Designing a nanobody against orotidine 5'-phosphate decarboxylase

The target is orotidine 5'-phosphate decarboxylase, a HUMPS family protein from Oenococcus oeni.

Target sequence: MKLQAAIDRRSLQETIELAKKLDPIIDIVEIGTSAIKDFGFAALKNLKSEFHHAEILFDIKTNDEGDYEFKSGYKAGADILTVMGAMDLSTLKKTYQVSQDFHRDMFIDLMAMK

Starting nanobody, numbered sequentially along the chain: EVQLVESGGGLVQPGGSLRLSCAASGSTSGIETMAWYRQAPGKGRELVAGIILETVKAYADSVKGRFTISRDNAKNTLYLQMNSLRPEDTAVYYCAFTTELSLDEDDFDYWGQGTLVTVSS

Predicted complex (target, then binder):
């Protein structure tokens, strides 16, 4: 069982500081979709190097351009990326292949599914 | 010195909902983490959800998206809204508080006596 906490809708500095405080406490630190859109991967790319325990999840909710978004997210230090479960099978296959190529994880977001 | 009393448990059908409450009495000064734990028959106690640093909510993967932890404006009552309940959610649910920034069971100083939730068809 893994514990996950999400950080969203805060300044960049607050997001980084809070993520570092959560690192020793929880298993997955999630950077929320709004934070990703506000800051971009470039601003977050060094965060993983500050972690000693938790995995970083970027909740990007990929629904198109999946191979590009997943490559960019993993290169920016994500251990886990998200994809929308309601998208077509070709996007799911592409994102899965990128996760395997990087030896990293993906989660399928089921919120939009039946 | 905090005393915790849970309420809101009961019998519910699969797919149903319950709202658990944890009333805190005494001084909550210095409390950094508040959490719900559960213990199913024959199993160890496991973390369900926590509030850390006053506002950050953490969830176990088995309940994420179905359960919501919250507290009231007076900060003396912790809630767990449980939706889409499943038989495997059957357990005694415990409220716990600590002065540490931790979700490790051993670091929790104050525990309630628990409230039973039974999910059965």
């Amino acid at each position: 069982m893994k514990l996950q906490a999400a950080i969203d809708r805060r300044s960049l500095q607050e997001t980084i500081e809070l993520a570092k405080k959560l690192d020793p406490i929880i298993d997955i630190v999630e950077i929320g979709t709004s934070a990703i859109k506000d800051f971009g991967f470039a601003a977050l790319k060094n965060l993983k190097s500050e972690f000693h325990h938790a995995e970083i999840l970027f909740d990007i909710k990929t629904n198109d351009e999946g191979d590009y978004e997943f490559k960019s997210g993993y290169k920016a230090g994500a251990d886990i990326l998200t994809v929308m479960g309601a998208m077509d099978l070709s996007t799911l296959k592409k994102t899965y292949q990128v996760s395997q190529d990087f030896h990293r994880d993906m989660f399928i977001d089921l919120m939009a599914m039946k | 010195e905090v005393q915790l009393v849970e309420s809101g448990g009961g019998l519910v059908q699969p797919g149903g909902s319950l709202r658990l409450s944890c009333a805190a009495s005494g001084s909550t000064s210095g409390i950094e983490t508040m959490a719900w734990y559960r213990q199913a028959p024959g199993k160890g106690r496991e973390l369900v959800a926590g509030i850390i640093l006053e506002t950050v909510k953490a969830y176990a993967d088995s309940v994420k998206g179905r359960f919501t932890i919250s507290r009231d404006n007076a900060k003396n009552t912790l809630y767990l809204q449980m939706n889409s309940l499943r038989p495997e959610d059957t357990a005694v649910y415990y409220c716990a508080f600590t002065t540490e920034l931790s979700l490790d069971e051993d670091d929790f100083d104050y525990w309630g006596q628990g409230t039973l939730v039974t999910v059965s068809s």

Every structure and every shift in binding described here is a computed prediction, and none has been measured.

1. Q: What happens when the binder's CDR3 takes Leu101→Phe and Ser102→Trp? A: The variant ranks far worse than the starting design. Leu101 rests against the target's Ile25, which Ser102 only grazes. With both rings present, no reliable binding arrangement emerges. Two bulky groups may be too much for this spot, but neither can be singled out.

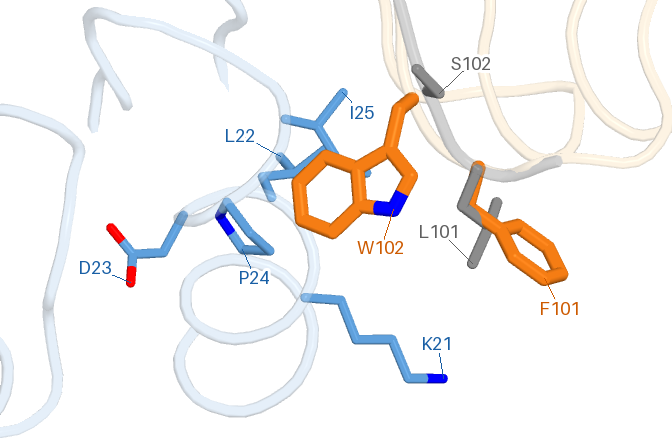
Leu101→Phe and Ser102→Trp near target Lys21 to Ile25, overlaid on the earlier pose, with old side chains gray, new ones orange and target residues blue. Each close-up shows one of several predicted models, with close polar atoms joined by dashes; the text counts only contacts that most of the models share.

2. Q: How does CDR2 respond to Leu53→Gln with Ala58→Leu? A: The pair is predicted to be very harmful. Binder Leu53 lies against Lys21 and Leu22 on a target helix, and Ala58 against Ala5 on a target strand. The variant cannot be placed with confidence. Glutamine makes a greasy contact more polar, while leucine needs far more room than alanine, so either could be responsible.

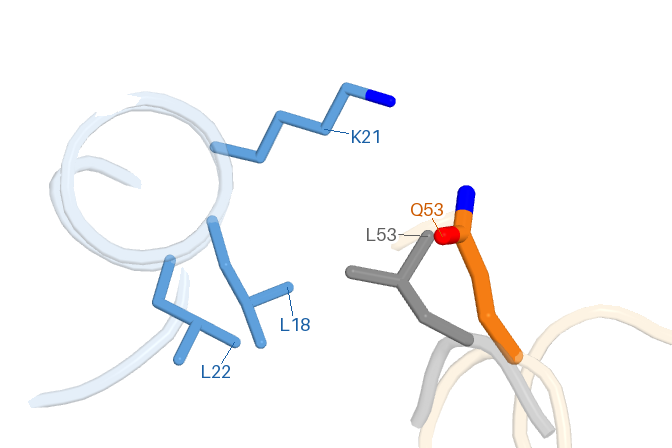
Leu53→Gln beside target Leu18, Lys21 and Leu22, overlaid on the earlier pose.

3. Q: What about Leu53→Ser together with Tyr59→Glu? A: This is inferior by the score, and the starting design remains the working design. Serine is too short to cover the helix as Leu53 does. Binder Tyr59 makes a backbone-to-backbone hydrogen bond with target Gln4, which glutamate could in principle keep, but the variant's pose is too uncertain to tell.

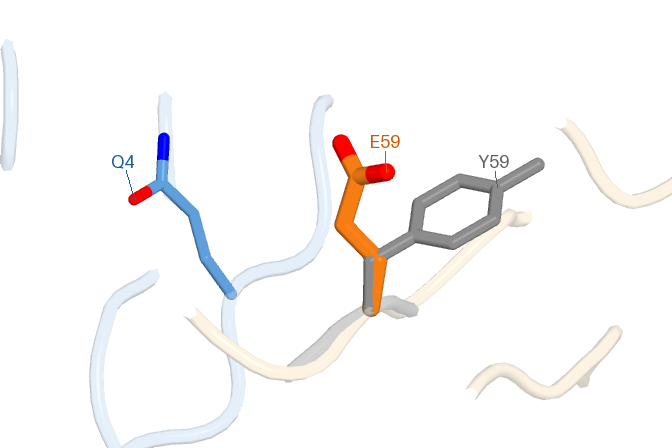
Tyr59→Glu beside target Gln4.

4. Q: Where do Tyr59→Leu and Ser102→Pro leave the binder? A: It ranks worse, again without a dependable pose. Leucine still has the backbone atoms that bond to target Gln4, and Ser102 hardly meets target Ile25, so the old contacts offer little explanation. Proline may restrict the shape of CDR3.

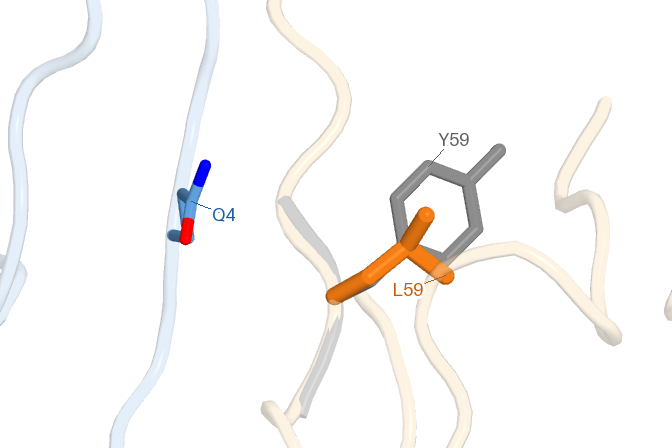
Tyr59→Leu next to target Gln4.

5. Q: What comes of Leu53→Ile and Glu54→Gly in CDR2? A: They are predicted to be helpful, and the variant becomes the working design. Ile53 keeps the contacts with target Lys21 and Leu22 and adds Leu18, spreading a hydrophobic side chain over more of the helix. Binder position 54 has no stable contact before or after. Glycine might let the loop settle more easily, though the two changes cannot be separated.

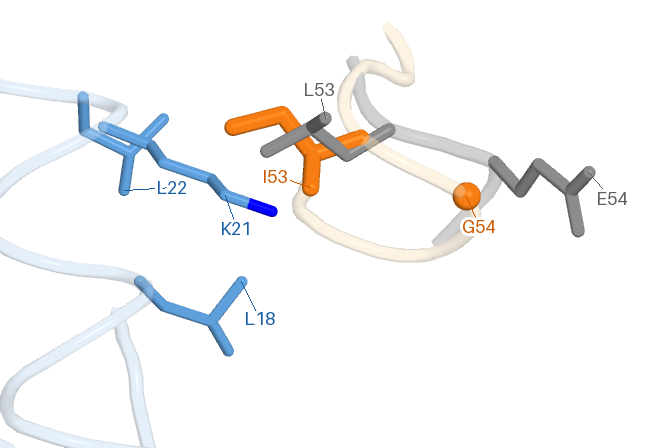
Leu53→Ile and Glu54→Gly by target Leu18, Lys21 and Leu22.

6. Q: How do Ile52→Val, Val56→Tyr, Ala58→Leu and Leu101→Ile fare together? A: They rank far worse, and no credible complex is found. In the working design, Ile52 leans on target Ile25 and Val56 on target Leu18 and Leu22, while Ala58 and Leu101 make only light contact. Crowding at 56 or 58 is plausible, especially as Leu58 also appears in variant 2, another large drop.

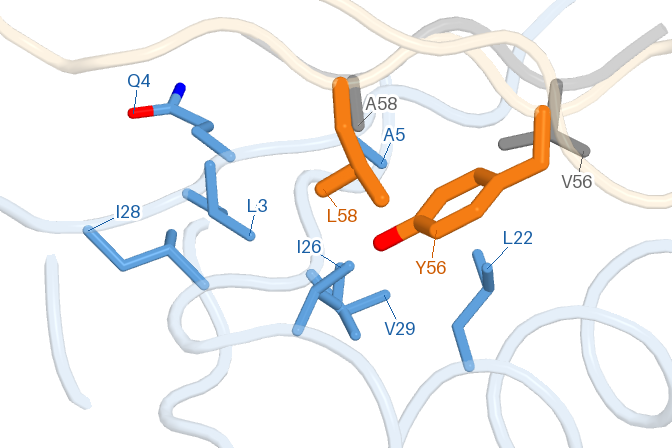
Val56→Tyr and Ala58→Leu near target Leu3, Gln4, Ala5, Leu22 and Ile26, overlaid on the earlier pose.

7. Q: What is the effect of Ala58→Thr with Leu103→Phe? A: The variant is inferior by the score. Thr58 hydrogen-bonds to the backbone of target Gln4 and presses on Ala5. In CDR3, Phe103 keeps leucine's contact with target Leu3 but trades Ile25 for Ile26. Meanwhile, binder Tyr59 loses its backbone bond to Gln4, and framework Asp61 loses both its backbone bond to target Lys2 and its contact with Met1. The new hydrogen bond seems a poor exchange for that backbone pairing.

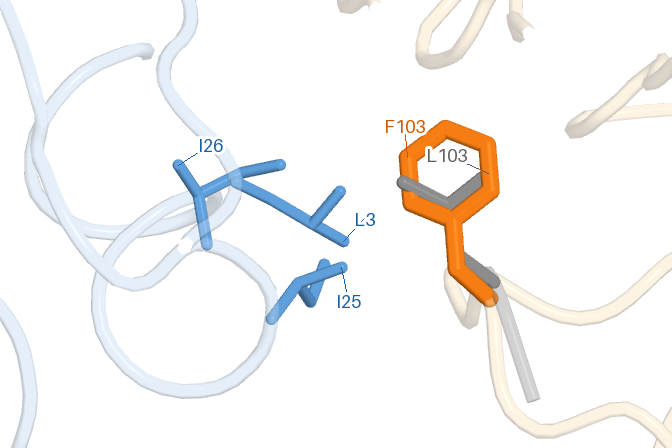
Leu103→Phe among target Leu3, Ile25 and Ile26.

8. Q: How do Tyr59→Arg and Leu103→Pro compare with the working design? A: They are predicted to be harmless, ranking about the same, and are not kept. Arg59 preserves the backbone bond to target Gln4 and also lies against that residue, whereas Pro103 only brushes target Leu3 and Ile25. Nearby contacts reshuffle, with binder Ile52 moving from target Ile25 to Leu22. Gains and losses may cancel, but position 59 evidently does not require an aromatic ring.

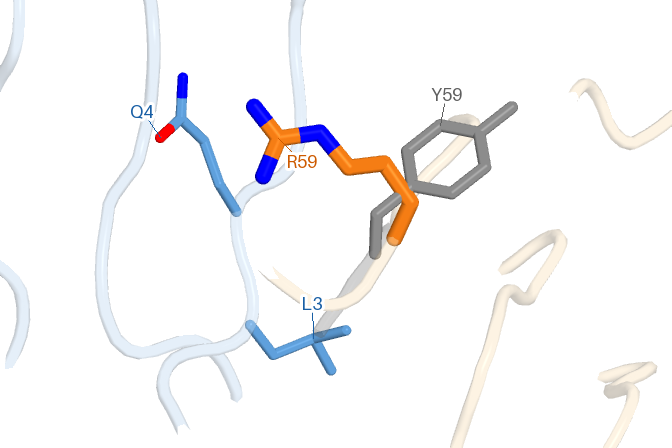
Tyr59→Arg beside target Leu3 and Gln4.

9. Q: What do Val56→Trp and Lys57→Tyr do to CDR2? A: The variant ranks far worse and has no trustworthy pose. Binder Val56 fits against target Leu18 and Leu22, and Lys57 skims the strand from Gln4 to Ala6. As in variant 6, a large ring at 56 accompanies a large drop. That suggests limited space, although Tyr57 may contribute.

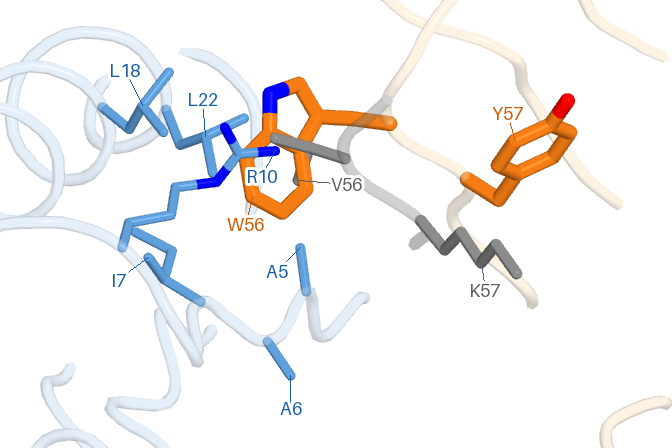
Val56→Trp and Lys57→Tyr near target Ala5 to Ile7, Arg10, Leu18 and Leu22, overlaid together in one close-up.

10. Q: And Thr55→Ile with Tyr59→Gly? A: This is predicted to be very harmful, leaving the binder's placement uncertain. Binder Thr55 hydrogen-bonds to target Arg10, and isoleucine has no hydroxyl for such a bond. Glycine at 59 may loosen the stretch of backbone that pairs with target Gln4. Either explanation remains an inference.

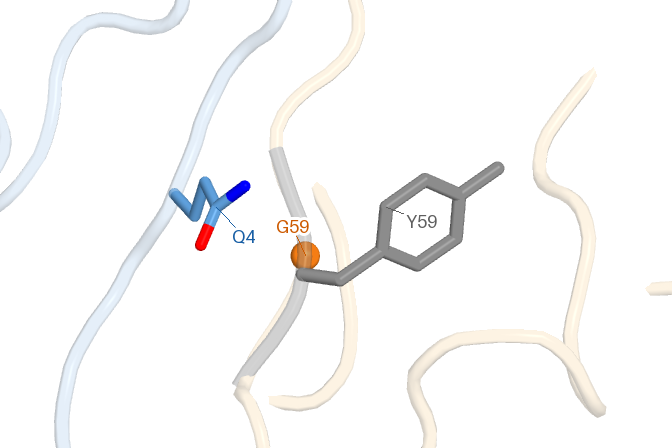
Tyr59→Gly beside target Gln4.

11. Q: How does Ile53→Ser combine with Leu103→Phe? A: The variant is level by the score, so the working design stays. Ser53 gives up steady contact with the target helix, and Phe103 again meets target Leu3 and Ile26. Binder Ile52 shifts from target Ile25 to Leu22, which Val56 leaves. Since Phe103 is tolerated here, Thr58 becomes the likelier culprit in variant 7. Likewise, Ser53 alone may not explain variant 3.

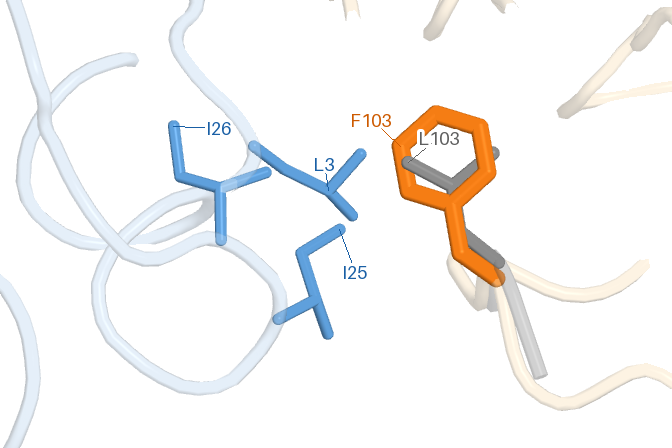
Leu103→Phe with target Leu3, Ile25 and Ile26.

12. Q: What follows from Ala58→Arg and Leu101→Ser? A: The pair ranks far worse, with no convincing pose. Binder Ala58 lightly touches target Gln4, Ala5 and Ile26, and Leu101 lightly touches Ile25. Light contact need not mean spare room: a long, charged arginine may not fit at 58. Serine also takes away the hydrophobic surface at 101.

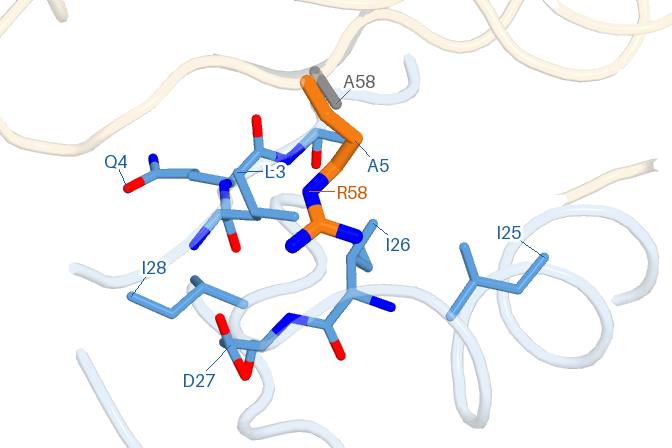
Ala58→Arg near target Leu3 to Ala5 and Ile25 to Ile28, overlaid on the earlier pose.

13. Q: What does CDR2 make of Ile52→Leu and Thr55→Gly? A: The variant is far superior by the score and becomes the working design. Leu52 holds target Ile25 and also reaches Leu22, which binder Ile53 releases. Gly55 loses threonine's hydrogen bond to target Arg10, but the backbone of binder Gly54 now bonds to that arginine. Two adjacent glycines may permit a turn that offers backbone to Arg10, while leucine bridges two hydrophobic residues. The credit belongs to the pair.

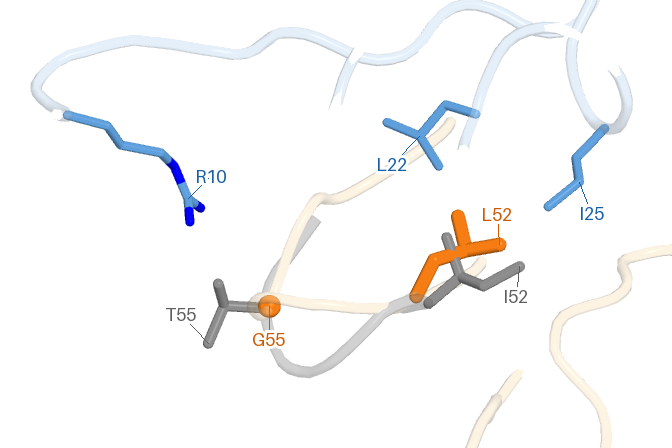
Ile52→Leu and Thr55→Gly with target Arg10, Leu22 and Ile25.

14. Q: Where do Ile53→Tyr, Gly54→Ala, Leu101→Tyr and Ser102→Gly land? A: They rank worse than the new working design. Tyr53 keeps the contacts with target Leu18 and Lys21, and Ala54 keeps the backbone bond to Arg10 while adding a contact with Leu18. However, Tyr101 only grazes target Ile25, where leucine sat firmly, and binder Leu52 loses target Leu22. Gly102 stays as marginal as serine. The thinner hydrophobic packing may account for the decline.

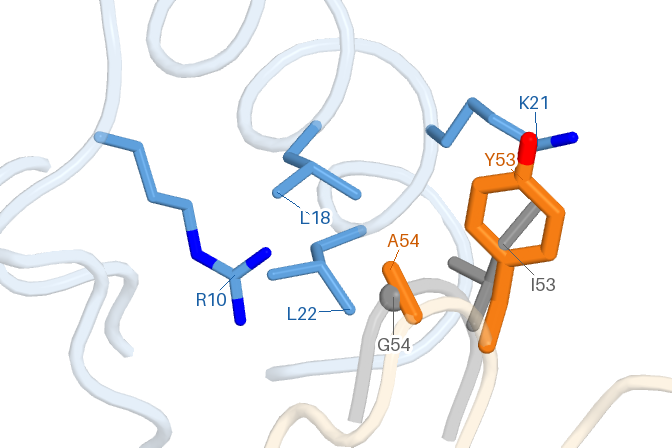
Ile53→Tyr and Gly54→Ala near target Arg10, Leu18, Lys21 and Leu22.

15. Q: What if the binder takes Ile53→Val, Val56→Ser, Ala58→Gly and Leu101→Phe? A: The set is predicted to be very harmful. The binder moves to a different pose, in which Ser56 meets target Met106, Phe101 meets target Lys93 and Tyr96, and Val53 and Gly58 hardly touch anything. All three CDR2 changes remove hydrophobic surface that faced the target's Ala5, Leu18, Lys21 or Leu22, which may leave too little to hold the original site.

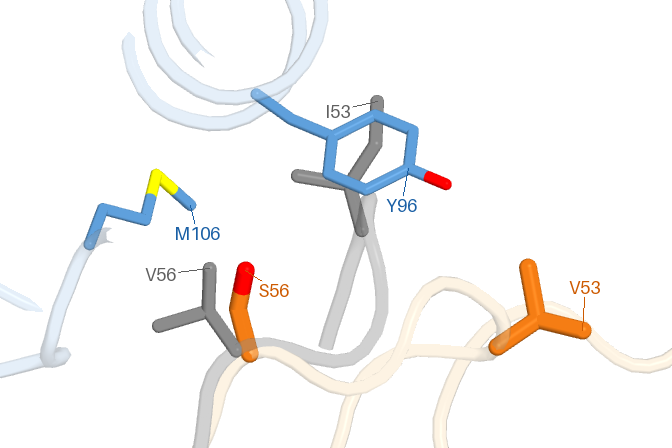
Val56→Ser and Ile53→Val near target Tyr96 and Met106, with the old binder overlaid on the new pose.

16. Q: How about Ile53→Thr, Leu101→Glu, Ser102→Pro and Leu103→Ser? A: The variant is far inferior by the score, and its pose is unresolved. Three hydrophobic binder residues become polar or charged: Ile53 against target Leu18 and Lys21, Leu101 against Ile25, and Leu103 against Leu3 and Ile25. Variants 8 and 11 tolerate reduced contact at 103 or 53, so the loss may be cumulative, or may come from Glu101 or Pro102.

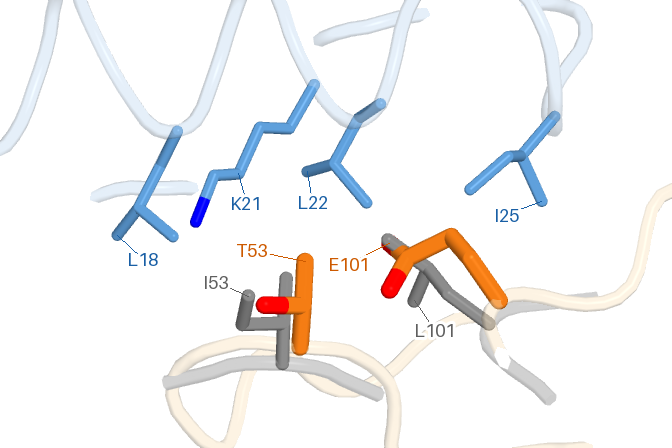
Ile53→Thr and Leu101→Glu near target Leu18, Lys21, Leu22 and Ile25.

17. Q: What results from Lys57→Pro, Tyr59→Arg, Asp104→Lys and Asp106→Glu? A: The variant ranks better, and all four changes enter the working design. Where Lys57 only skimmed the target strand, Pro57 makes a backbone hydrogen bond with Ala6, necessarily through its carbonyl. Arg59 keeps the bond to target Gln4, and binder Val56 gains target Ile7, although Leu52 and Leu103 lose their packing against target Ile25. Binder positions 104 and 106 have no lasting contact before or after. Proline may stiffen the backbone in a shape that extends the pairing, but no variant tests it alone.

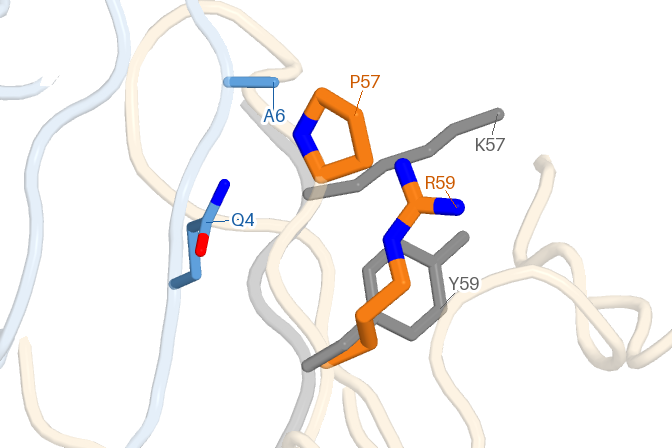
Lys57→Pro and Tyr59→Arg alongside target Gln4 and Ala6.

Variant 17 is the best design overall. It carries the changes from variants 5, 13 and 17, ranks far better than the start and has a confidently predicted interface.

Final sequence: EVQLVESGGGLVQPGGSLRLSCAASGSTSGIETMAWYRQAPGKGRELVAGILIGGVPARADSVKGRFTISRDNAKNTLYLQMNSLRPEDTAVYYCAFTTELSLKEEDFDYWGQGTLVTVSS

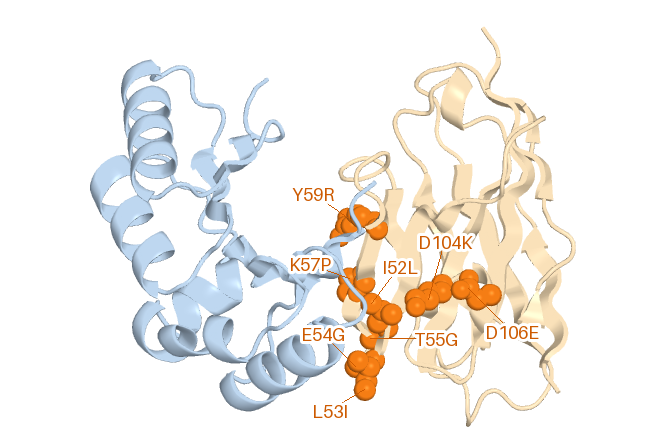
The final complex, with the target pale blue, the binder pale orange and side chains that differ from the start as orange spheres.

What does this target want from a binder? The predictions favor backbone pairing along its first residues: binder Pro57 with target Ala6, Arg59 with Gln4, and Asp61 with Lys2. Position 59 accepts tyrosine or arginine, and alanine is favored at 58, facing target Ala5. The binder's framework assists, with Leu47 on target Leu3, Ala60 on Met1 and Lys64 hydrogen-bonded to Gln4.

Beside that pairing, the predictions favor medium-sized aliphatic side chains. Binder Val56 meets target Ala5, Ile7, Leu18 and Leu22, Leu52 meets Leu22 and Ile26, and Leu101 meets Ile25. Binder Ile53, on target Lys21, and Leu103, on target Leu3, appear more forgiving. Glycines at binder positions 54 and 55 go with a backbone hydrogen bond to target Arg10.

Since every variant combines changes, the warnings are inferences. The predictions argue against aromatic rings or serine at 56, replacing Ala58 or Leu101, glutamate, leucine or glycine at 59, and stripping several hydrophobic contacts at once. Above all, they favor keeping the backbone pairing intact while compact side chains cover the hydrophobic patch beside it.